# Reading an antibody interface on a Rhodobacterales DUF995 domain, one edit at a time

Target, a DUF995 domain-containing protein from Rhodobacterales: MRPILLAAALAAATPALAAEPMSGSEFDAYTQGRTLYYNNHGTAYGVEEYLPGNRVRWSFLDGQCKEGYWYESEQFICFVYEDQPGAPQCWTFWNEPGGMRALFEDDPSATELYEVTDAEEPMLCLGPDVGV

Starting antibody Fv, heavy chain then light chain: VH: EVKLEESGGGLVQPGGSMKLSCAASGFTFSKYPMNWVRQSPEKGLEWVAEILKKRELEAIYYAESVKERFTILRDDSKSSVYLQMNSLRAEDTGIYYCSRVKYLLDRGLISIMDVWGAGTTVTVSS VL: DIQMTQSPTSLSASVGETVTITCRTSENINSYLTWYQQKQGKSPQVLVYNADNLEDGVPSRFSGSGSGTQYSLKINSLQPEDFGTYYCQHNLKFPLTFGGGTKLEIK

Here is the predicted structure of the unmutated complex.
């Protein structure tokens, strides 16, 4: 009577290694020339237009826009906007199957954003606060 | 317990030099920007300098009144921030606090000084 | 530099009264304003951030308001532990600046 040997199918369901954060070059390649919409906990949060030379234009979808730029600092992508020129916002970005995921300050309890493909509202820049 | 402890204050003559130290404990020091703020009876609280966390461009900012005389430094391996003060003047007299900066995101970046040390006194007098 | 003008410079009030402290700025700071409380012989502590958000553990009798160039801190039903000095501070851009302070005395 021969023992039955089960071949283990390697279905690697290991969550252990989170994808590495996007580098600045990966982030640039993904974002350049695009306008990307972000949700927080399933609710529309804002939209970012990515311009040449690491420039950006952000809106909280309220008809107001602010301009800024981004740079890489270690594993973070940091943004500086015109309304707070000395205050960089630093995020970790991951390129995931559904789009980018971003975590503020690499803190799981802080703001977390998800890229979405079905934007509810267009990016509008109205009034005197429209950037250059 | 999150704690900041300043040291190195004392009496110094005008034109002299002094180095303040701030030792941090109870948190991951490298994740936080750090400040020096001073206080005098005449001016109240006066921001002196900020050094950002390592993963940023390590930008350093100074008040105009201390620029080119003071140098803020951090050593993440020692969980410490320092203030090297040169060419001291009578108006530099005061209590010097180090403080931790906490970033919050609420429709914009909010920067608050959420933890302060007890302060160290600097007296610039002949 | 953004100038921060607090008023009054000092204030006496009785326990149970409501007091208001104001902070005027030399330019629009977009509600990037923090209120600090400093009790005698202690270091400052955050009360209110972003003009109207209470820091955790701050009693609800404190409230912040304002926008643009004018901001206020209100203390309802003043308690003995509320006396000390109050400072406003902006974090719009460097250099950071504080108001001159308001000394609140209980009488």
């Amino acid at each position: 009577m021969r023992p039955i040997l089960l071949a283990a199918a390697l279905a690697a369901a290991t969550p252990a290694l989170a994808a590495e954060p996007m580098s600045g070059s990966e982030f640039d390649a993904y974002t350049q020339g695009r306008t990307l919409y972000y949700n927080n906990h399933g609710t529309a949060y804002g939209v970012e237009e990515y311009l040449p030379g690491n420039r950006v234009r952000w809106s909280f979808l309220d008809g107001q826009c602010k301009e800024g730029y981004w740079y890489e600092s270690e594993q973070f992508i940091c943004f500086v906007y015109e309304d707070q020129p000395g205050a960089p916002q630093c995020w970790t970005f991951w390129n995931e199957p559904g789009g980018m995921r971003a975590l503020f300050e690499d803190d799981p309890s802080a703001t977390e954003l998800y890229e979405v493909t079905d934007a509810e509202e267009p990016m509008l820049c109205l009034g005197p606060d429209v950037g250059v | 317990e999150v704690k900041l402890e300043e040291s190195g204050g004392g009496l110094v003559q005008p034109g002299g030099s002094m180095k303040l130290s701030c030792a941090a404990s109870g948190f991951t020091f490298s994740k936080y920007p750090m400040n020096w703020v001073r206080q005098s009876p005449e001016k109240g609280l006066e921001w002196v300098a900020e050094i950002l966390k390592k993963r940023e461009l390590e930008a350093i900012y100074y008040a105009e009144s201390v620029k080119e005389r003071f140098t803020i430094l951090r050593d993440d391996s020692k969980s410490s921030v320092y203030l090297q003060m040169n060419s001291l003047r009578a108006e530099d007299t005061g209590i010097y606090y180090c403080s931790r900066v906490k970033y919050l995101l609420d429709r914009g970046l909010i920067s608050i000084m959420d933890v302060w040390g007890a302060g160290t006194t600097v007296t610039v007098s002949s | 530099d953004i100038q921060m003008t607090q008023s009054p410079t000092s204030l006496s009030a009785s326990v149970g009264e409501t007091v208001t402290i104001t902070c005027r700025t030399s330019e629009n700071i977009n509600s990037y304003l923090t209120w600090y409380q400093q009790k005698q012989g202690k270091s400052p502590q955050v009360l209110v951030y972003n003009a109207d958000n209470l820091e955790d553990g701050v009693p609800s009798r404190f409230s912040g308001s304002g926008s643009g160039t004018q901001y206020s801190l209100k203390i309802n039903s003043l308690q003995p532990e509320d006396f000390g000095t109050y400072y406003c501070q902006h974090n719009l851009k460097f250099p950071l600046t504080f108001g001159g302070g308001t000394k609140l005395e209980i009488k």

Residues are numbered sequentially along each chain, not by an antibody scheme. The target site mixes greasy strand residues (Y71, F76, W91, F104) with a loop running from D83 to P88 and acidic residues at D62, E74, E105 and D106. In the starting design, heavy-chain K53 and R55 form salt bridges with the target's E105, and heavy-chain R107 forms one with its D62. Heavy-chain L105 and L109 cover the greasy centre, while light-chain Y32 reaches the D83–Q84 edge. Both the structures and the outcomes below are computed at the modelled interface; nothing here has been measured.

Each round edits the best design so far.

## 1. Heavy-chain L109F

Heavy-chain L109F, in CDR-H3, is a poorer predicted binder, so the best design so far stays as it was. L109 rests against the target's A87, Q89 and F104, and its backbone hydrogen-bonds to Q84. With F109 the model settles on no reliable pose, so the new contacts can't be read. A likely reason is size: the bulkier ring may not fit where leucine did.

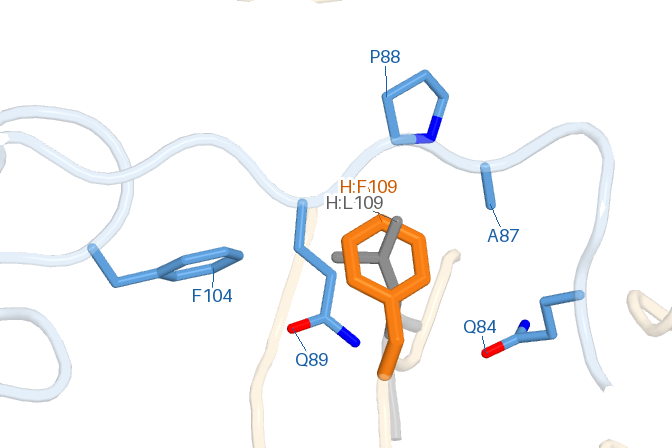
Heavy-chain L109F, with the old side chain in gray, the new one in orange and the target's Q84, A87, P88, Q89 and F104 in blue. Only one of the repeated predictions is pictured each time, with dashes for its possible hydrogen bonds; the text goes by what most predictions agree on, which may be fewer bonds.

## 2. Light-chain Y32A

Light-chain Y32A, in CDR-L1, also makes a poorer predicted binder and is not kept. Y32 hydrogen-bonds to the target's D83 and lies against Q84. Alanine has neither the ring nor the hydroxyl, which probably explains the loss, though the pose is again too uncertain to show what replaces those contacts.

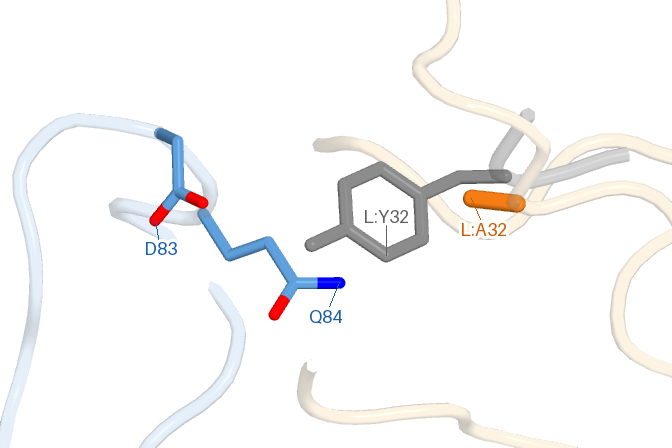
Light-chain Y32A beside the target's D83 and Q84.

## 3. Heavy-chain Y103R with light-chain K93D/F94K

Heavy-chain Y103R, in CDR-H3, joined by light-chain K93D/F94K, in CDR-L3, is a better predicted binder; all three edits carry forward. Y103 sat against the target's F104. R103 instead forms a salt bridge with E105, and its side chain hydrogen-bonds to the backbone of P88. On the light chain, K93 had no steady contact, whereas D93 rests against P85; F94 only grazed G86, whereas K94 hydrogen-bonds to its backbone. Arginine's charge suits E105, but the three edits came together, so none can claim the gain.

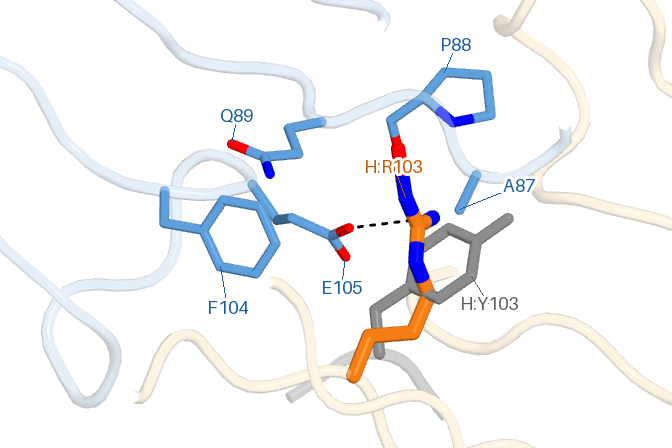
Heavy-chain Y103R with the target's A87, P88, Q89, F104 and E105.

## 4. Heavy-chain E56M

Heavy-chain E56M, in CDR-H2, is about as good a predicted binder as before, and the best design so far stands. E56 touches the target's C90 but carries the same charge as nearby E105. M56 removes that clash of charges and touches both F76 and C90. Around it, heavy-chain K53 gains a hydrogen bond to E105's backbone, while R55 loses its backbone bond to S73 and L57 leaves Y71. The gains and losses may simply offset each other.

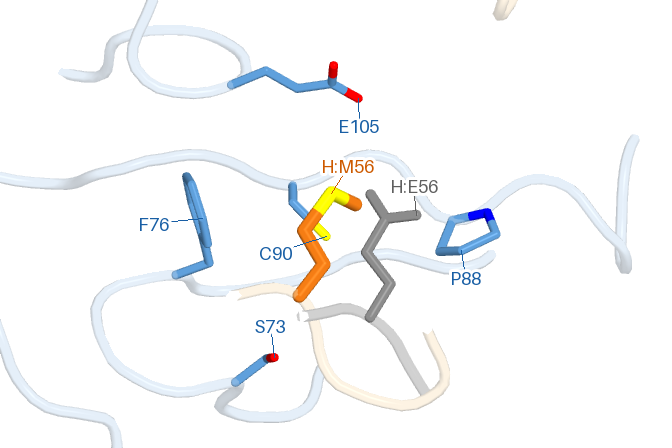
Heavy-chain E56M near the target's S73, F76, P88, C90 and E105.

## 5. Heavy-chain R103G

Heavy-chain R103G is a far poorer predicted binder, and R103 remains. This edit tests one of round 3's positions alone. The arginine's salt bridge with the target's E105 and its hydrogen bond to P88's backbone both depend on a side chain that glycine lacks. That is the probable cause, although the model finds no dependable pose for G103.

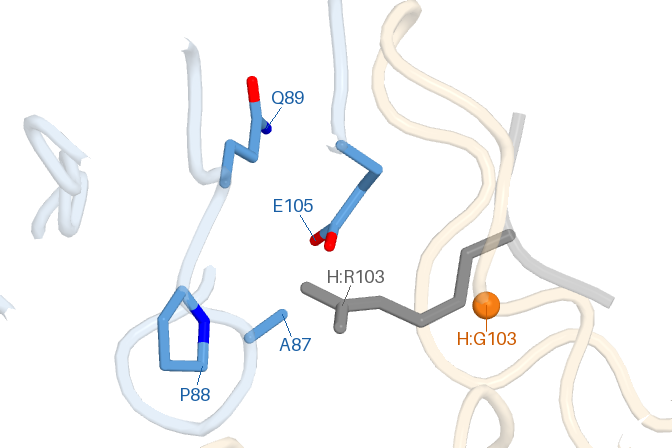
Heavy-chain R103G with the target's A87, P88, Q89 and E105.

## 6. Light-chain N91D

Light-chain N91D, in CDR-L3, is a far better predicted binder and becomes part of the best design so far. The contacts don't explain why. N91's backbone hydrogen-bonds to the target's Q84, while D91 only brushes that residue, and light-chain Y32 loses its hydrogen bond to D83. Elsewhere, heavy-chain R55 now reaches C90 and heavy-chain Y61 meets G86, but these look like modest compensation for so large a change.

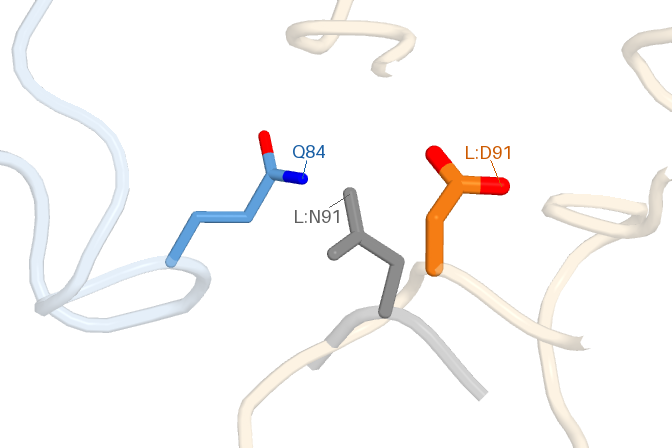
Light-chain N91D beside the target's Q84.

## 7. Heavy-chain K31I/L52Y with light-chain Y32H

Heavy-chain K31I/L52Y, in CDR-H1 and CDR-H2, combined with light-chain Y32H, is a far poorer predicted binder; none of the three is kept. K31 was near the target's D106, and I31 finds no steady partner. L52 rested against P88, while Y52 hydrogen-bonds to E105. H32 stays near Q84, much as Y32 did. The pose shifts, and heavy-chain R55 loses its contacts with S73, C90 and E105, a plausible source of the drop. Which edit causes the shift can't be told.

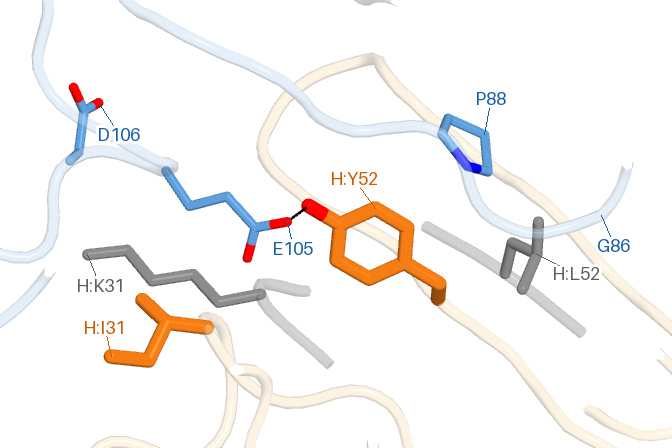
Heavy-chain K31I and L52Y with the target's G86, P88, E105 and D106.

## 8. Heavy-chain K53Y

Heavy-chain K53Y, in CDR-H2, leaves predicted binding about level, so K53 stays. The lysine's salt bridge with the target's E105 gives way to a hydrogen bond from Y53, which also rests against C90. The pose shifts here too: heavy-chain R55 gives up S73, F76 and C90, while R103 moves against E105. Tyrosine's polar hydroxyl and ring seem to make up for the missing charge.

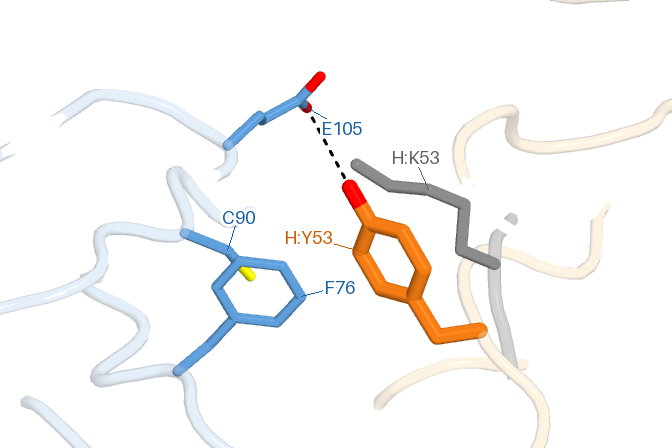
Heavy-chain K53Y with the target's F76, C90 and E105.

## 9. Heavy-chain E56R

Heavy-chain E56R is a far poorer predicted binder, and the glutamate is retained. On paper it looks sensible, since E56 sits close to the like-charged E105 of the target. Yet R56 leaves P88 for C90 and makes no salt bridge, while its neighbour R55 loses S73, C90 and E105. Heavy-chain R103 does regain a salt bridge with E105. One inference is that another positive charge, beside K53, K54 and R55, crowds an already basic loop.

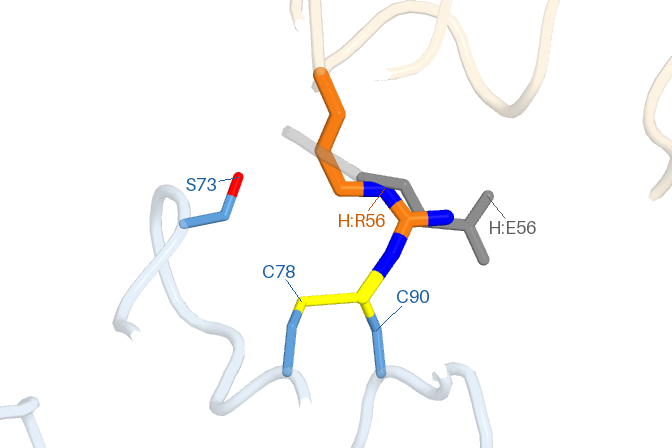
Heavy-chain E56R, with the old binder laid onto the new pose, near the target's S73, C78 and C90.

## 10. Heavy-chain E56D

Heavy-chain E56D gives an equally good predicted binder, with no reason to replace the best design so far. D56 keeps both the negative charge and the contact with the target's P88. Heavy-chain R55 gains a salt bridge with D106, and L57 loses a backbone hydrogen bond to Y71. With the charge unchanged, a level result is unsurprising.

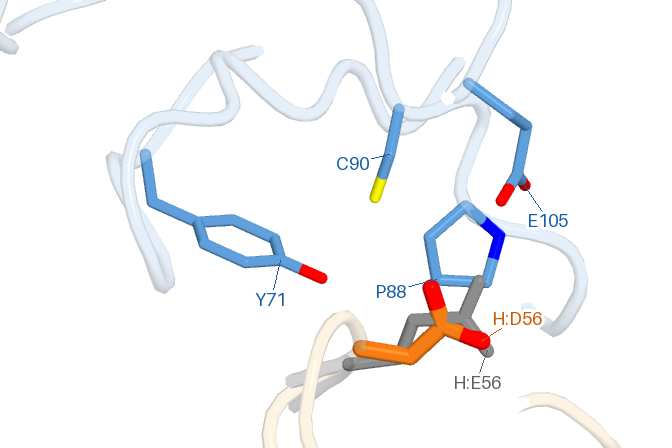
Heavy-chain E56D near the target's Y71, P88, C90 and E105.

## 11. Light-chain K94F

Light-chain K94F is a better predicted binder and carries forward, restoring the residue the starting design had. K94's hydrogen bond to the backbone of the target's G86 is replaced by F94 resting against that same glycine. Heavy-chain R55 also gains a salt bridge with D106, and L57 loses its backbone bond to Y71. An aromatic ring appears to suit this spot better than a charge, which suggests K94 was not what helped in round 3.

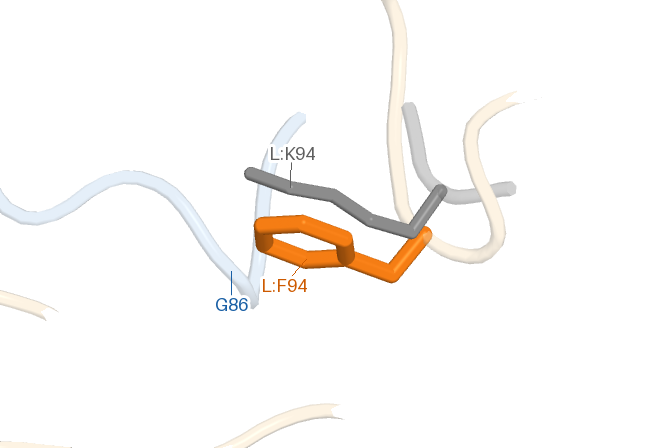
Light-chain K94F beside the target's G86.

## 12. Heavy-chain R55N/L109M with light-chain L92V

Heavy-chain R55N/L109M with light-chain L92V is a far poorer predicted binder, and all three edits are dropped. N55 keeps the backbone bond to the target's S73 and the contact with F76, but loses C90 and the salt bridges with E105 and D106. M109 reproduces every contact of L109. V92 loses L92's backbone hydrogen bond to Q84. Both N55 and V92 are suspects, and this round can't separate them.

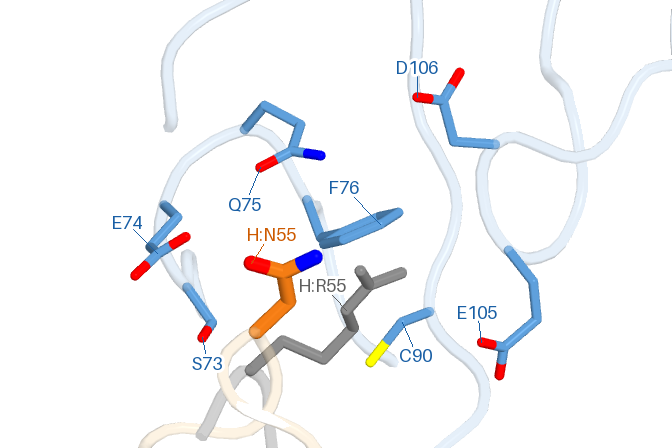
Heavy-chain R55N with the target's S73, E74, Q75, F76, C90, E105 and D106.

## 13. Heavy-chain K53H/L57I/L109H

Heavy-chain K53H/L57I/L109H is a far poorer predicted binder, so the best design so far is unchanged. K53 held a salt bridge with the target's E105, L57 lay against Y71, and L109 covered A87, Q89 and F104. The model offers no trustworthy pose for the triple variant. Polar histidine at 109 is a poor match for that greasy surface, but blame can't be assigned to one edit.

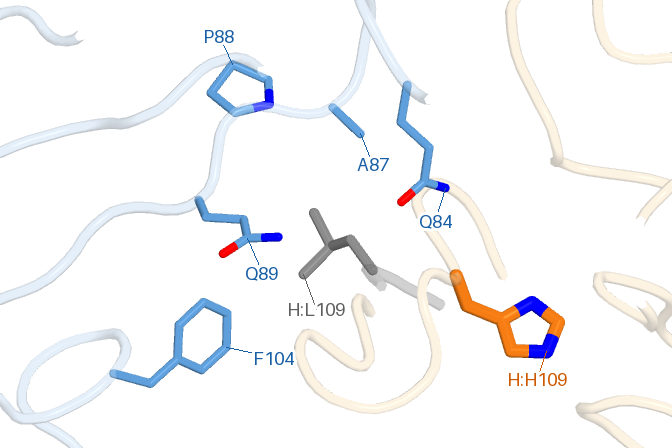
Heavy-chain L109H, laid onto the earlier design's pose, with the target's Q84, A87, P88, Q89 and F104.

## 14. Heavy-chain R55Y

Heavy-chain R55Y is roughly as good a predicted binder, and R55 stays. Y55 keeps the backbone bond to the target's S73 and the contacts with F76 and C90, and adds E74. The salt bridges with E105 and D106 are gone, but a hydrogen bond to E105 remains. As at position 53, tyrosine seems able to trade charge for a ring plus a polar group.

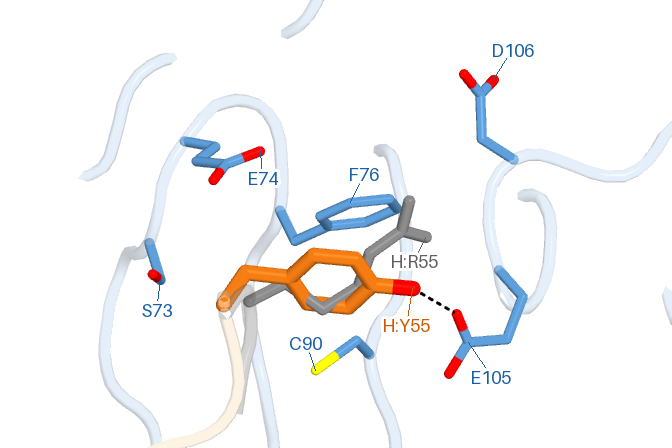
Heavy-chain R55Y with the target's S73, E74, F76, C90, E105 and D106.

## 15. Light-chain L92V

Light-chain L92V, in CDR-L3, is a far poorer predicted binder on its own, and L92 is kept. Its backbone hydrogen bond moves from the target's Q84 to the backbone of G86. The smaller side chain may let the loop settle differently. This single edit also suggests that V92 could have accounted for much of round 12's fall.

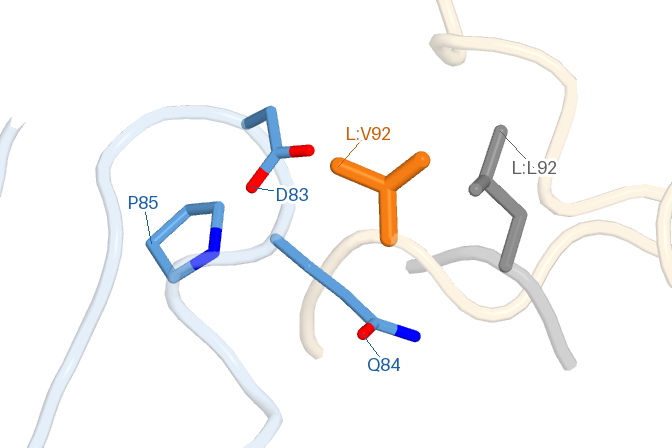
Light-chain L92V near the target's D83, Q84 and P85.

## 16. Heavy-chain L109V

Heavy-chain L109V is a better predicted binder and carries forward. V109 keeps the backbone bond to the target's Q84 and the contacts with A87 and Q89, but gives up F104. Heavy-chain R103 now rests against A87. A smaller greasy side chain may fit more easily here, in keeping with the poorer result for phenylalanine.

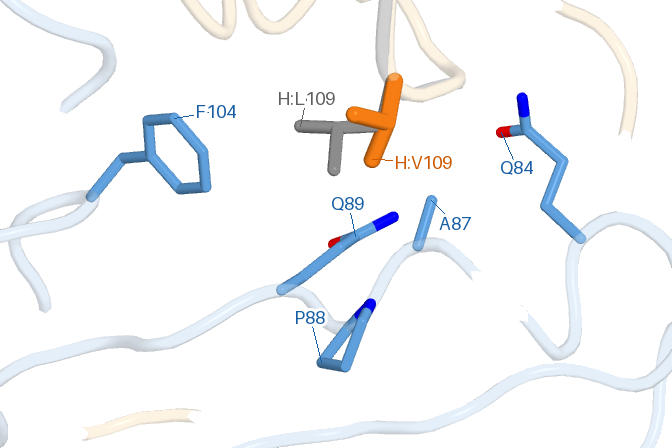
Heavy-chain L109V with the target's Q84, A87, P88, Q89 and F104.

## The best design, and what this target wants

The design from round 16 is the overall best, and a far better predicted binder than the start. It differs by heavy-chain Y103R and L109V and light-chain N91D and K93D: VH: EVKLEESGGGLVQPGGSMKLSCAASGFTFSKYPMNWVRQSPEKGLEWVAEILKKRELEAIYYAESVKERFTILRDDSKSSVYLQMNSLRAEDTGIYYCSRVKRLLDRGVISIMDVWGAGTTVTVSS VL: DIQMTQSPTSLSASVGETVTITCRTSENINSYLTWYQQKQGKSPQVLVYNADNLEDGVPSRFSGSGSGTQYSLKINSLQPEDFGTYYCQHDLDFPLTFGGGTKLEIK

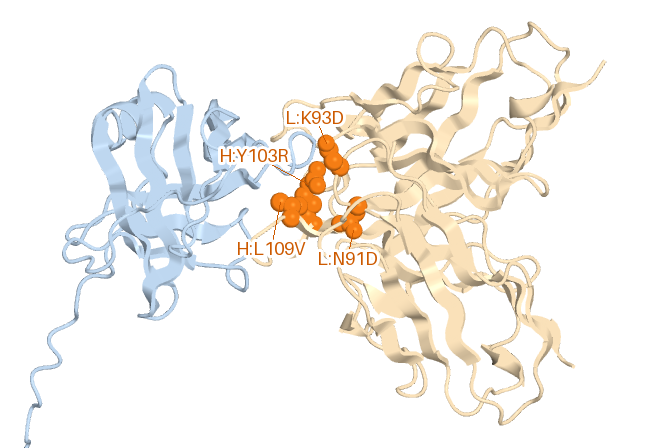
The whole final complex, with the target in pale blue, the binder in pale orange and the side chains that differ from the start as orange spheres.

The predictions favor a basic CDR-H2 facing the target's acidic E74, E105 and D106. Heavy-chain 53 and 55 do well as lysine and arginine, and tyrosine holds level at either. At heavy-chain 56, glutamate, aspartate and methionine are about equal, but arginine is best avoided.

In CDR-H3, position 109 wants a compact greasy side chain: valine beats leucine, phenylalanine does worse, and histidine failed only in company. Keep arginine at 103 rather than glycine, even though its partners change between models. L105 against W91 and F104, and R107 with D62, run through the interface but were never edited.

On the light chain, keep leucine at 92, an aromatic at 94 and tyrosine rather than alanine at 32. Aspartate at 91 is strongly favored for reasons the contacts don't show, while aspartate at 93 was tested only alongside other edits, so its value remains open.